Reading a nanobody interface, swap by swap

The starting design is a nanobody (VHH) that sits mainly against the β-strands of a DUF4352 domain-containing protein from Microbacterium.

Target sequence: MSSASASAPATDETPSPNPSDSATEGSAAPDIDADQPVAKVMRPGSTEAPSHTAEPASTSEPVSYTDGVTLQIMDVTWAEETSQGPGSFPGRPYARLTLRLANASDTAIDLGTAVLTLLDQTSGAVPRVYAAEADVQDFSGTLEPGETTTAVYAFAVPDESRSQITLVVDFDATHTSAVFRGALS

Starting design: EVQLVESGGGLVQPGGSLRLSCAASGFKFSNSAMSWVRQAPGKGLEWVAVIWPSGGNTDYVDSVKGRFTISRDNAKKSLYLQMNSLRAEDTAVYYCARPKPGIITPRFLNIAVRGQGTLVTVSS

Predicted structure:
Amino acid sequence: MSSASASAPATDETPSPNPSDSATEGSAAPDIDADQPVAKVMRPGSTEAPSHTAEPASTSEPVSYTDGVTLQIMDVTWAEETSQGPGSFPGRPYARLTLRLANASDTAIDLGTAVLTLLDQTSGAVPRVYAAEADVQDFSGTLEPGETTTAVYAFAVPDESRSQITLVVDFDATHTSAVFRGALS
Amino acid sequence: EVQLVESGGGLVQPGGSLRLSCAASGFKFSNSAMSWVRQAPGKGLEWVAVIWPSGGNTDYVDSVKGRFTISRDNAKKSLYLQMNSLRAEDTAVYYCARPKPGIITPRFLNIAVRGQGTLVTVSS
Repeated sequence: MSSASASAPATDETPSPNPSDSATEGSAAPDIDADQPVAKVMRPGSTEAPSHTAEPASTSEPVSYTDGVTLQIMDVTWAEETSQGPGSFPGRPYARLTLRLANASDTAIDLGTAVLTLLDQTSGAVPRVYAAEADVQDFSGTLEPGETTTAVYAFAVPDESRSQITLVVDFDATHTSAVFRGALS
Repeated sequence: EVQLVESGGGLVQPGGSLRLSCAASGFKFSNSAMSWVRQAPGKGLEWVAVIWPSGGNTDYVDSVKGRFTISRDNAKKSLYLQMNSLRAEDTAVYYCARPKPGIITPRFLNIAVRGQGTLVTVSS
């Protein structure tokens, strides 16, 4: 009556991964860091690292890229969902953000794959609000050199997180994600 | 139905001031960016200023910066333009406008709705 675990096999365990060997050649860790807290969306045909960078900004300051592109939170208003029916959360508070992206570079920007992620104070993703009364409009289309566009996004930000959010805007393959940190007011 | 009604235009000497008002109805004013645009005699529409839904941020065409102030009162569904140090080149019909969000430039001239306008004449 032995519990014969055959797990004392003659085979060795694979060695513990060496931290310096946990990645492919030359890399030991993901590229995610404080300046890029959400992994960039993989875009087909995009094989190079983004060539244009920007420092994280407070929620009251623009994110400015090395090529002259700027992104700014122009407005924050607060409301509650009022819709009834499936997928609605009546009474749930949300922040409605107006964003402005200005293309002072010499290259067009395709906004059709833009992804916004809002992280709460625990770095957990905050749900988007798509209720009709939020009147949202995602980034879309092609932003030509010298043009400016706006978009409106809504997020169900918990009351306890209003003073400490991170907004990450991944709008194309050639720019690092824009990062805003601070209060939504 | 959406309505924007401008008022406050008139004749003023160079260096004078006027305050334009716009009464809005038929849409959720507090969700909308609002603009003033103008049309000088014989010219096309020009964007003048924009104010975002909360009223916290504004932007202006360079030729009016420091002289004009856009403001809003969401409780009254009203938009304002304080115009100081008026010049002859400010002579135009001024329109209260609701720009389309997400529409690519030129600067807020892709207008969803505008009023009938109010005439401002700056002349000695």

Every structure and verdict here comes from a computer model, with nothing measured in an experiment. Residues are numbered sequentially along each chain, not by an antibody scheme.

In the binder's CDR2 loop, Trp52 rests on target Met74, Asp75, Thr98 and Thr150. Binder Pro53 and Ser54 meet target Asp75, binder Asn57 meets target Met74, and binder Asp59 pairs with target Arg100. From CDR1, Asn31 reaches target Arg96 and Glu133. In CDR3, Gly102 hydrogen-bonds to target Thr150, and Ile104 adds a side-chain contact nearby. Each variant makes its swaps in the best design so far and is judged against it.

What happens with threonine in place of Asn31 and proline in place of Ile104? Asn31 hydrogen-bonds to target Arg96 and Glu133, while Ile104 lies against target Leu143 and Glu147.

Prediction: The pair is expected to reduce affinity, so the starting design stays. The model cannot place this variant reliably. Proline stiffens a loop and removes a backbone NH, which may matter beside a target strand, but either swap could be responsible.

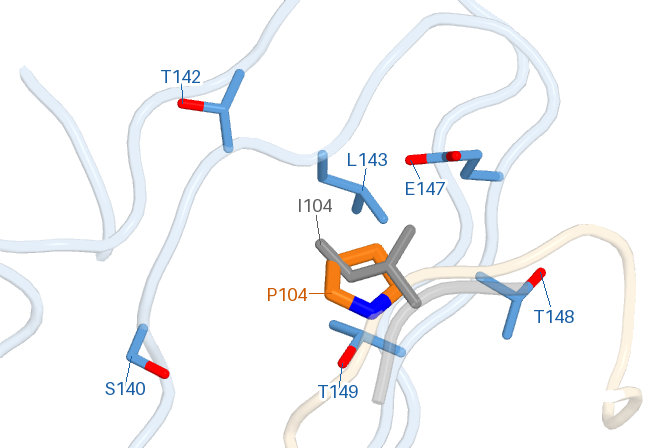
Proline (orange, the new side chain) in place of Ile104 (gray, the old), with target residues in blue, including Leu143, Glu147 and Thr148. Dashes in these pictures mark polar contacts in a single prediction; the text counts only contacts that most of the models share.

How does the design fare with tyrosine in place of Trp52 and arginine in place of Phe108? Trp52 covers the patch around target Met74 and Thr98, and Phe108 has no lasting contact.

Prediction: This variant is predicted to improve binding, and both swaps carry forward. Tyr52 touches the same residues as tryptophan did, and Arg108 forms a salt bridge with target Glu147. Elsewhere, binder Arg98 pairs with target Asp135 and binder Pro101 meets target Gln137, while binder Asn31 loses its bond to target Glu133. The added charge pairs are a plausible explanation, though neither swap is tested alone.

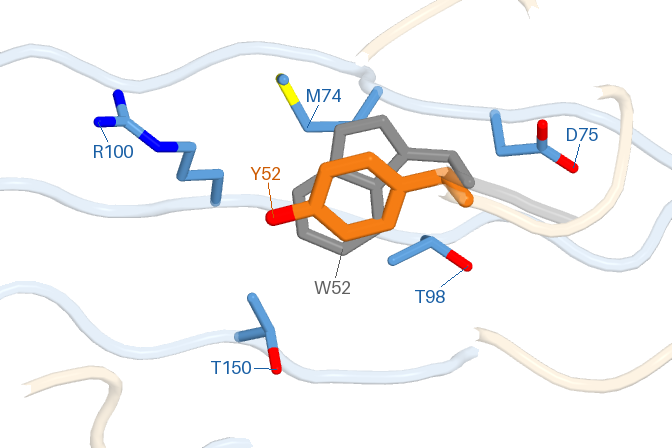
Tyrosine in place of Trp52, beside target Met74, Asp75, Thr98 and Thr150.

What about threonine in place of Lys28 and serine in place of Arg108? Lys28 has no regular partner, and Arg108 pairs with target Glu147.

Prediction: By the model, this variant is less likely to bind, and it is set aside. Neither new residue holds on to the target. Serine is short and uncharged, so the missing salt bridge is the likeliest cause.

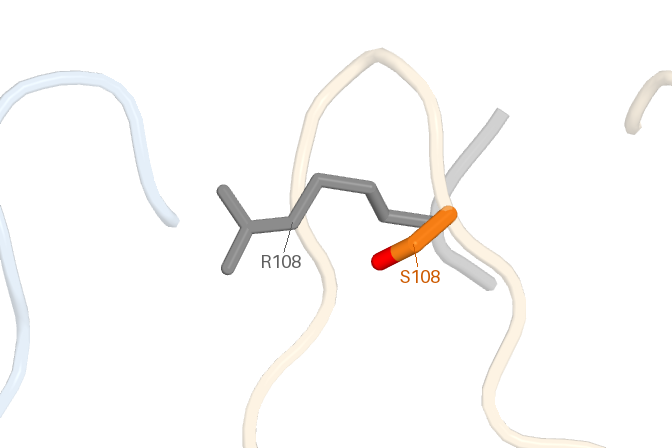
Serine in place of Arg108, with the old binder overlaid on the new pose and no target residue near enough to draw.

What follows from asparagine in place of Tyr52 and glutamate in place of Gly102? Tyr52 lies across the target's Met74 patch, and the Gly102 backbone hydrogen-bonds to target Thr149 and Thr150.

Prediction: The swaps are expected to reduce affinity sharply, and neither is kept. No dependable pose emerges. Asparagine offers much less packing surface than a ring, and glutamate may not fit where the two backbones come so close.

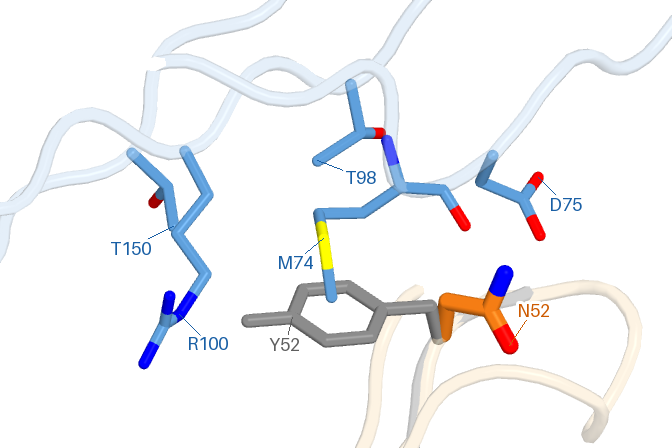
Asparagine in place of Tyr52, overlaid on the earlier pose near target Met74, Asp75 and Thr98.

Where do isoleucine in place of Ala33, phenylalanine in place of Ile104 and serine in place of Thr105 lead? Ala33 makes no consistent contact. Ile104 now touches target Thr150 and bonds backbone to backbone with target Thr148, while Thr105 leans on target Glu147.

Prediction: Together they are expected to enhance affinity, giving a new best design so far. Ile33 reaches target Thr150, Phe104 keeps only the backbone bond, and Ser105 still meets target Glu147. Binder Ile103 gains contact with target Leu143, although binder Arg98 loses its salt bridge. The larger side chain at 33 may fill a gap, but its share cannot be separated.

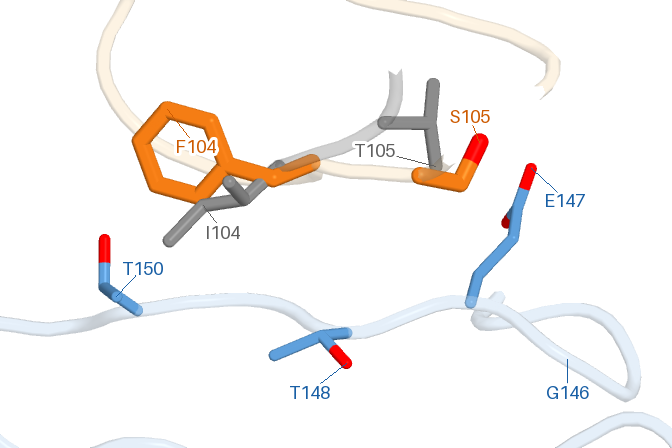
Phenylalanine in place of Ile104 and serine in place of Thr105, near target Glu147, Thr148 and Thr150.

What is the effect of asparagine in place of Lys28, histidine in place of Asn31 and serine in place of Gly102? Lys28 still lacks a partner. In this design Asn31 hydrogen-bonds to target Arg96, Glu133 and Asp135, and Gly102 to target Thr149 and Thr150.

Prediction: The model finds this variant far less likely to bind and settles on no clear placement, so it is dropped. Histidine may not reproduce asparagine's bonding geometry, and even serine could crowd the backbone contact at 102.

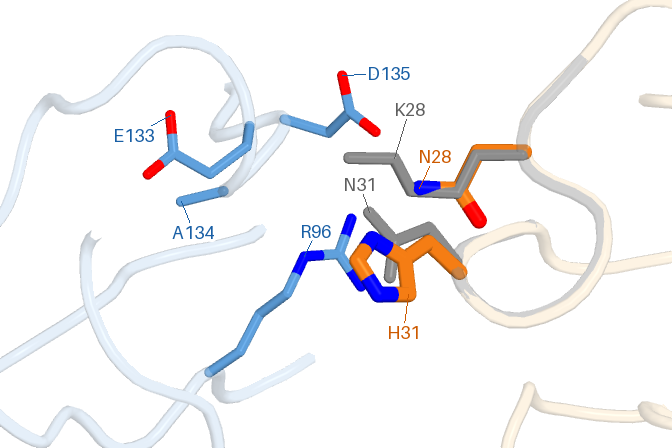
Histidine in place of Asn31 and asparagine in place of Lys28, overlaid on the earlier pose near target Arg96, Glu133 and Asp135.

How about tyrosine in place of Lys28, leucine in place of Ile33 and glycine in place of Asp59? Lys28 makes no stable contact, Ile33 rests on target Thr150, and Asp59 only grazes target Arg100 here.

Prediction: These swaps are predicted to impair binding severely and are discarded. There is no trustworthy pose, and the modest contacts at stake do not explain so large a loss.

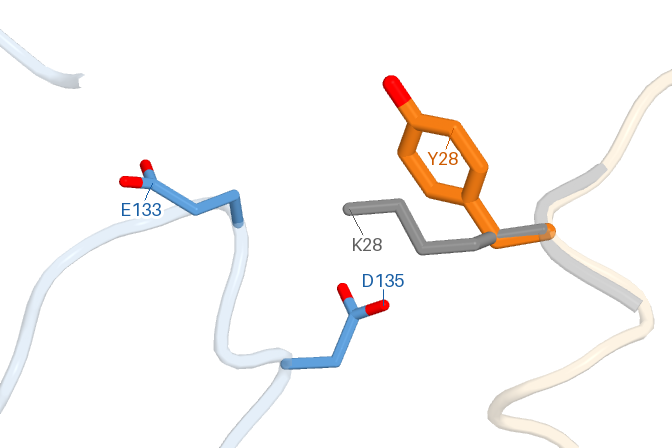
Tyrosine in place of Lys28, overlaid on the earlier pose near target Glu133 and Asp135.

What comes of tyrosine in place of Pro53 and threonine in place of Ile103? Pro53 sits against target Asp75. Ile103 touches target Leu143 and Glu147, and its backbone bonds to target Thr149.

Prediction: A large reduction in affinity is expected, and the best design so far stands. The variant's position is unresolved. Tyrosine may be too bulky at 53, while threonine offers less nonpolar surface at 103.

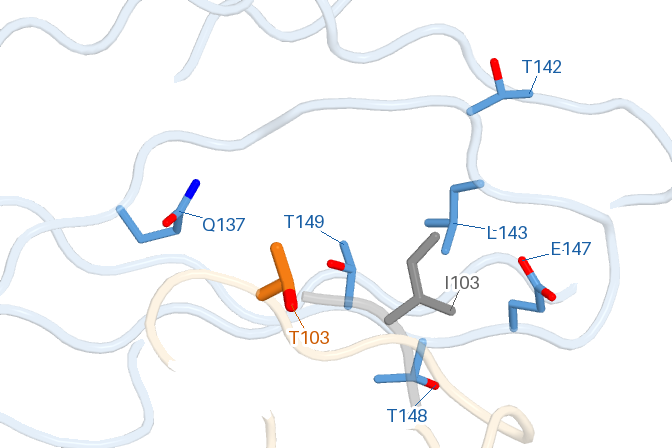
Threonine in place of Ile103, overlaid on the earlier pose near target Leu143, Glu147 and Thr149.

What happens with methionine in place of Tyr52 and histidine in place of Phe104? Tyr52 currently touches target Met74, Asp75 and Thr98, and Phe104 shares a backbone hydrogen bond with target Thr148.

Prediction: Binding is predicted to stay about the same, and the swaps are not adopted. Met52 still covers target Met74 and Asp75, and His104 keeps the backbone bond. This suggests that a sizeable nonpolar chain can stand in for the ring at 52, and that 104 works largely through its backbone.

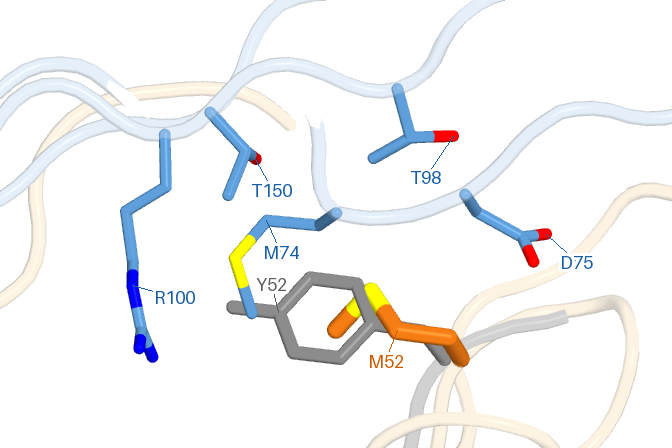
Methionine in place of Tyr52, beside target Met74, Asp75 and Thr98.

How do aspartate in place of Asn31, serine in place of Pro53 and threonine in place of Ile103 play out? Asn31 bonds to target Arg96, Glu133 and Asp135, Pro53 touches target Asp75, and Ile103 lies against target Leu143 and Glu147.

Prediction: The combination is predicted to impair binding and is left behind. Ser53 gains hydrogen bonds to target Asp75, but Asp31 merely brushes target Thr77 and Arg96. Thr103 loses target Leu143, and binder Tyr52 loses target Asp75. One possible cause is that the target's acidic Glu133 and Asp135 repel aspartate, whose charged side chain cannot donate hydrogen bonds as asparagine does.

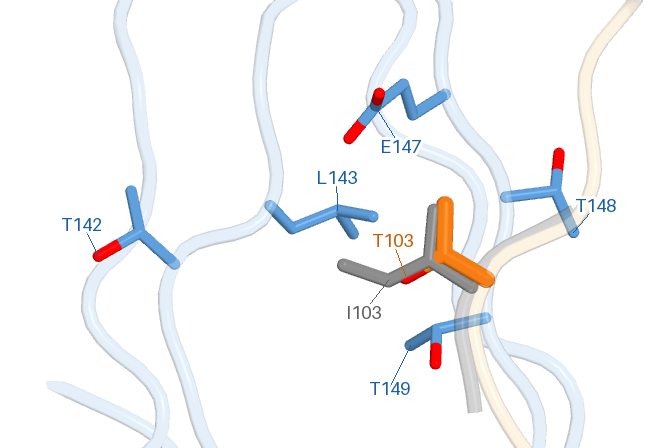
Threonine in place of Ile103, beside target Leu143, Glu147 and Thr149.

What about glutamate in place of Pro53 and isoleucine in place of Phe104? Pro53 rests against the target's acidic Asp75, and Phe104 holds target Thr148 through its backbone.

Prediction: This variant is more likely to bind, by the model, and becomes the best design so far. Glu53 forms a salt bridge with target Arg96, hydrogen-bonds to target Thr98 and bonds through its backbone to target Asp75. Ile104 retains the backbone link. Binder Tyr52, Gly102 and Ile103 lose contact with target Asp75, Thr149 and Leu143, respectively. Glutamate's new partners probably outweigh both these losses and the like charge of target Asp75, though the swap at 104 may also contribute.

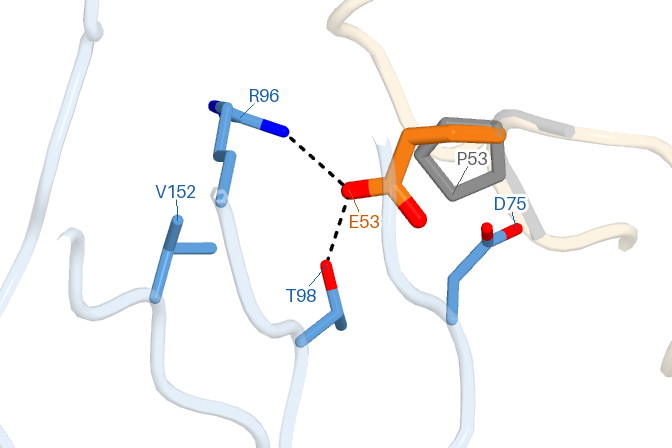
Glutamate in place of Pro53, among target Asp75, Arg96, Thr98 and Val152.

What follows from arginine in place of Tyr52 and tyrosine in place of Glu53? Tyr52 covers target Met74, Thr98 and Thr150, while Glu53 engages target Asp75, Arg96 and Thr98.

Prediction: The pair is expected to reduce affinity greatly and is not kept. The model offers no firm arrangement. Tyrosine cannot make the salt bridge to target Arg96, and arginine may be unwelcome near target Arg100. Both variants with tyrosine at 53 fare poorly, though each carries another swap.

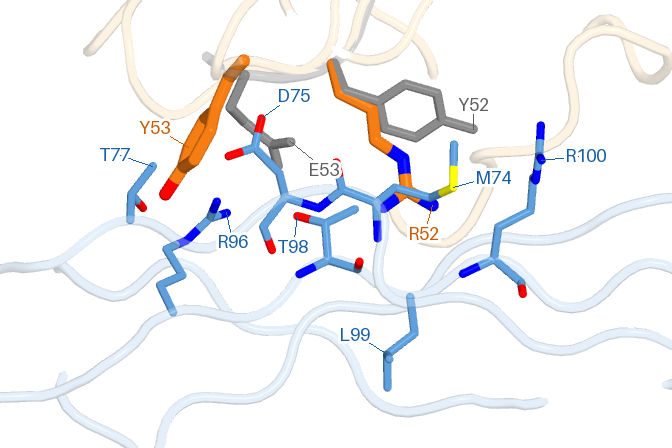
Tyrosine in place of Glu53 and arginine in place of Tyr52, overlaid on the earlier pose near target Met74, Asp75, Arg96 and Arg100.

Where do aspartate in place of Ser54, serine in place of Asp59 and leucine in place of Ile104 take the design? Ser54 hydrogen-bonds to target Asp75, Asp59 forms a salt bridge with target Arg100, and Ile104 bonds to the backbone of target Thr148.

Prediction: Binding becomes much less likely in the model, so the variant is rejected. Without a reliable structure, charge is a reasonable guess: the swaps put an acid beside target Asp75 and take one away from target Arg100.

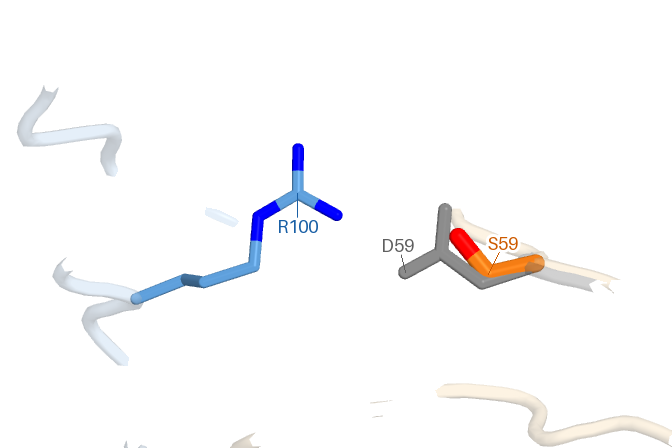
Serine in place of Asp59, overlaid on the earlier pose beside target Arg100.

What is the effect of arginine in place of Gly55 and valine in place of Asn57? Gly55 lightly touches target Asp75, and Asn57 lies against target Met74 and hydrogen-bonds to its backbone.

Prediction: These swaps are predicted to impair binding heavily, leave no convincing pose and go no further. Although arginine might seem a natural partner for target Asp75, the loop may need glycine's flexibility. Valine also lacks the amide with which asparagine can bond to a backbone.

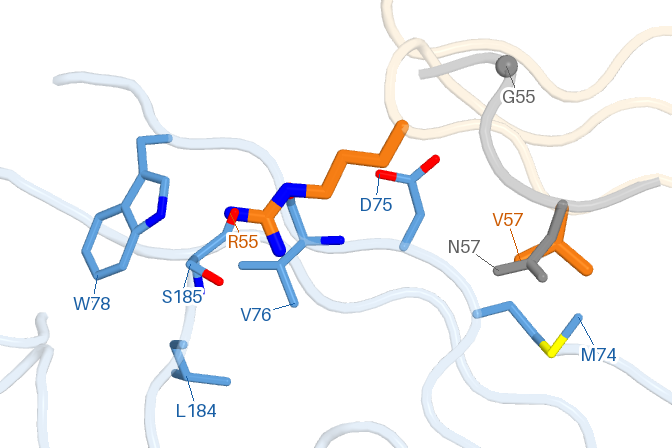
Arginine in place of Gly55 and valine in place of Asn57, overlaid on the earlier pose near target Met74, Asp75, Val76 and Trp78.

What comes of arginine in place of Glu53, tyrosine in place of Asp59 and tyrosine in place of Ile103? The two acids pair with target Arg96 and Arg100, respectively, and Ile103 touches target Glu147.

Prediction: Affinity is expected to fall steeply, and none of the swaps is retained. The model cannot seat the binder with any certainty. Removing both acids and bringing a positive charge toward target Arg96 could account for this, while the role of Tyr103 is unclear.

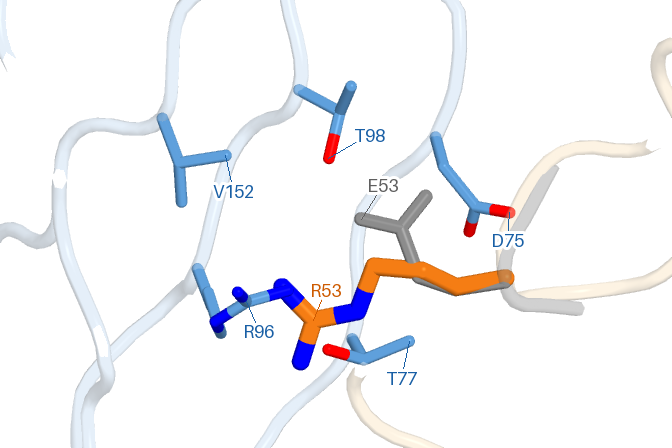
Arginine in place of Glu53, overlaid on the earlier pose near target Asp75, Arg96 and Thr98.

The best design overall has isoleucine in place of Ala33, tyrosine in place of Trp52, glutamate in place of Pro53, serine in place of Thr105 and arginine in place of Phe108, with position 104 back at isoleucine. By the model it is far more likely to bind than the start, and its interface is predicted with moderate confidence.

Final design: EVQLVESGGGLVQPGGSLRLSCAASGFKFSNSIMSWVRQAPGKGLEWVAVIYESGGNTDYVDSVKGRFTISRDNAKKSLYLQMNSLRAEDTAVYYCARPKPGIISPRRLNIAVRGQGTLVTVSS

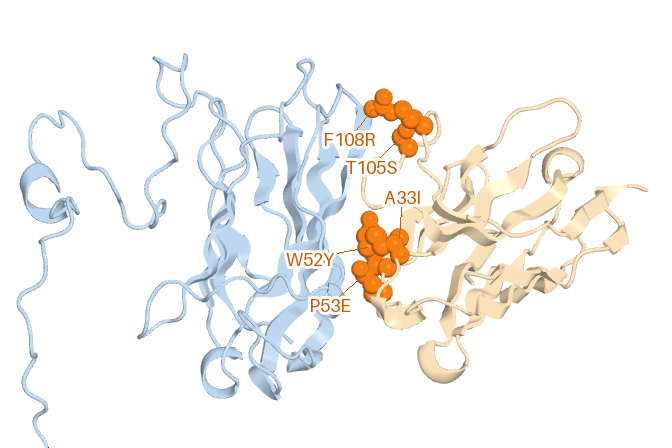
The whole final complex, with the target pale blue, the binder pale orange and the side chains that differ from the start as orange spheres.

Because the swaps come in groups, the preference at any one position is an inference. The predictions favor matched charges: binder Glu53 and Asp59 facing target Arg96 and Arg100, and binder Arg98 and Arg108 facing target Asp135 and Glu147. They favor a large, uncharged side chain at binder position 52 over target Met74, with isoleucines at 33 and 103 against target Thr150 and Glu147. Neutral hydrogen-bonding residues suit binder positions 31, 54 and 57, as asparagine, serine and asparagine. In CDR3, Gly102 and residue 104 pair with the backbone of target Thr150 and Thr148, and isoleucine, phenylalanine and histidine all preserve the bond at 104.

In the binder, the predictions disfavor combinations that replace Gly55 or Gly102, put an acid at 31 or 54, or remove the charge at 59 or 108. They also weigh against those carrying asparagine or arginine at 52, tyrosine or arginine at 53, or proline at 104.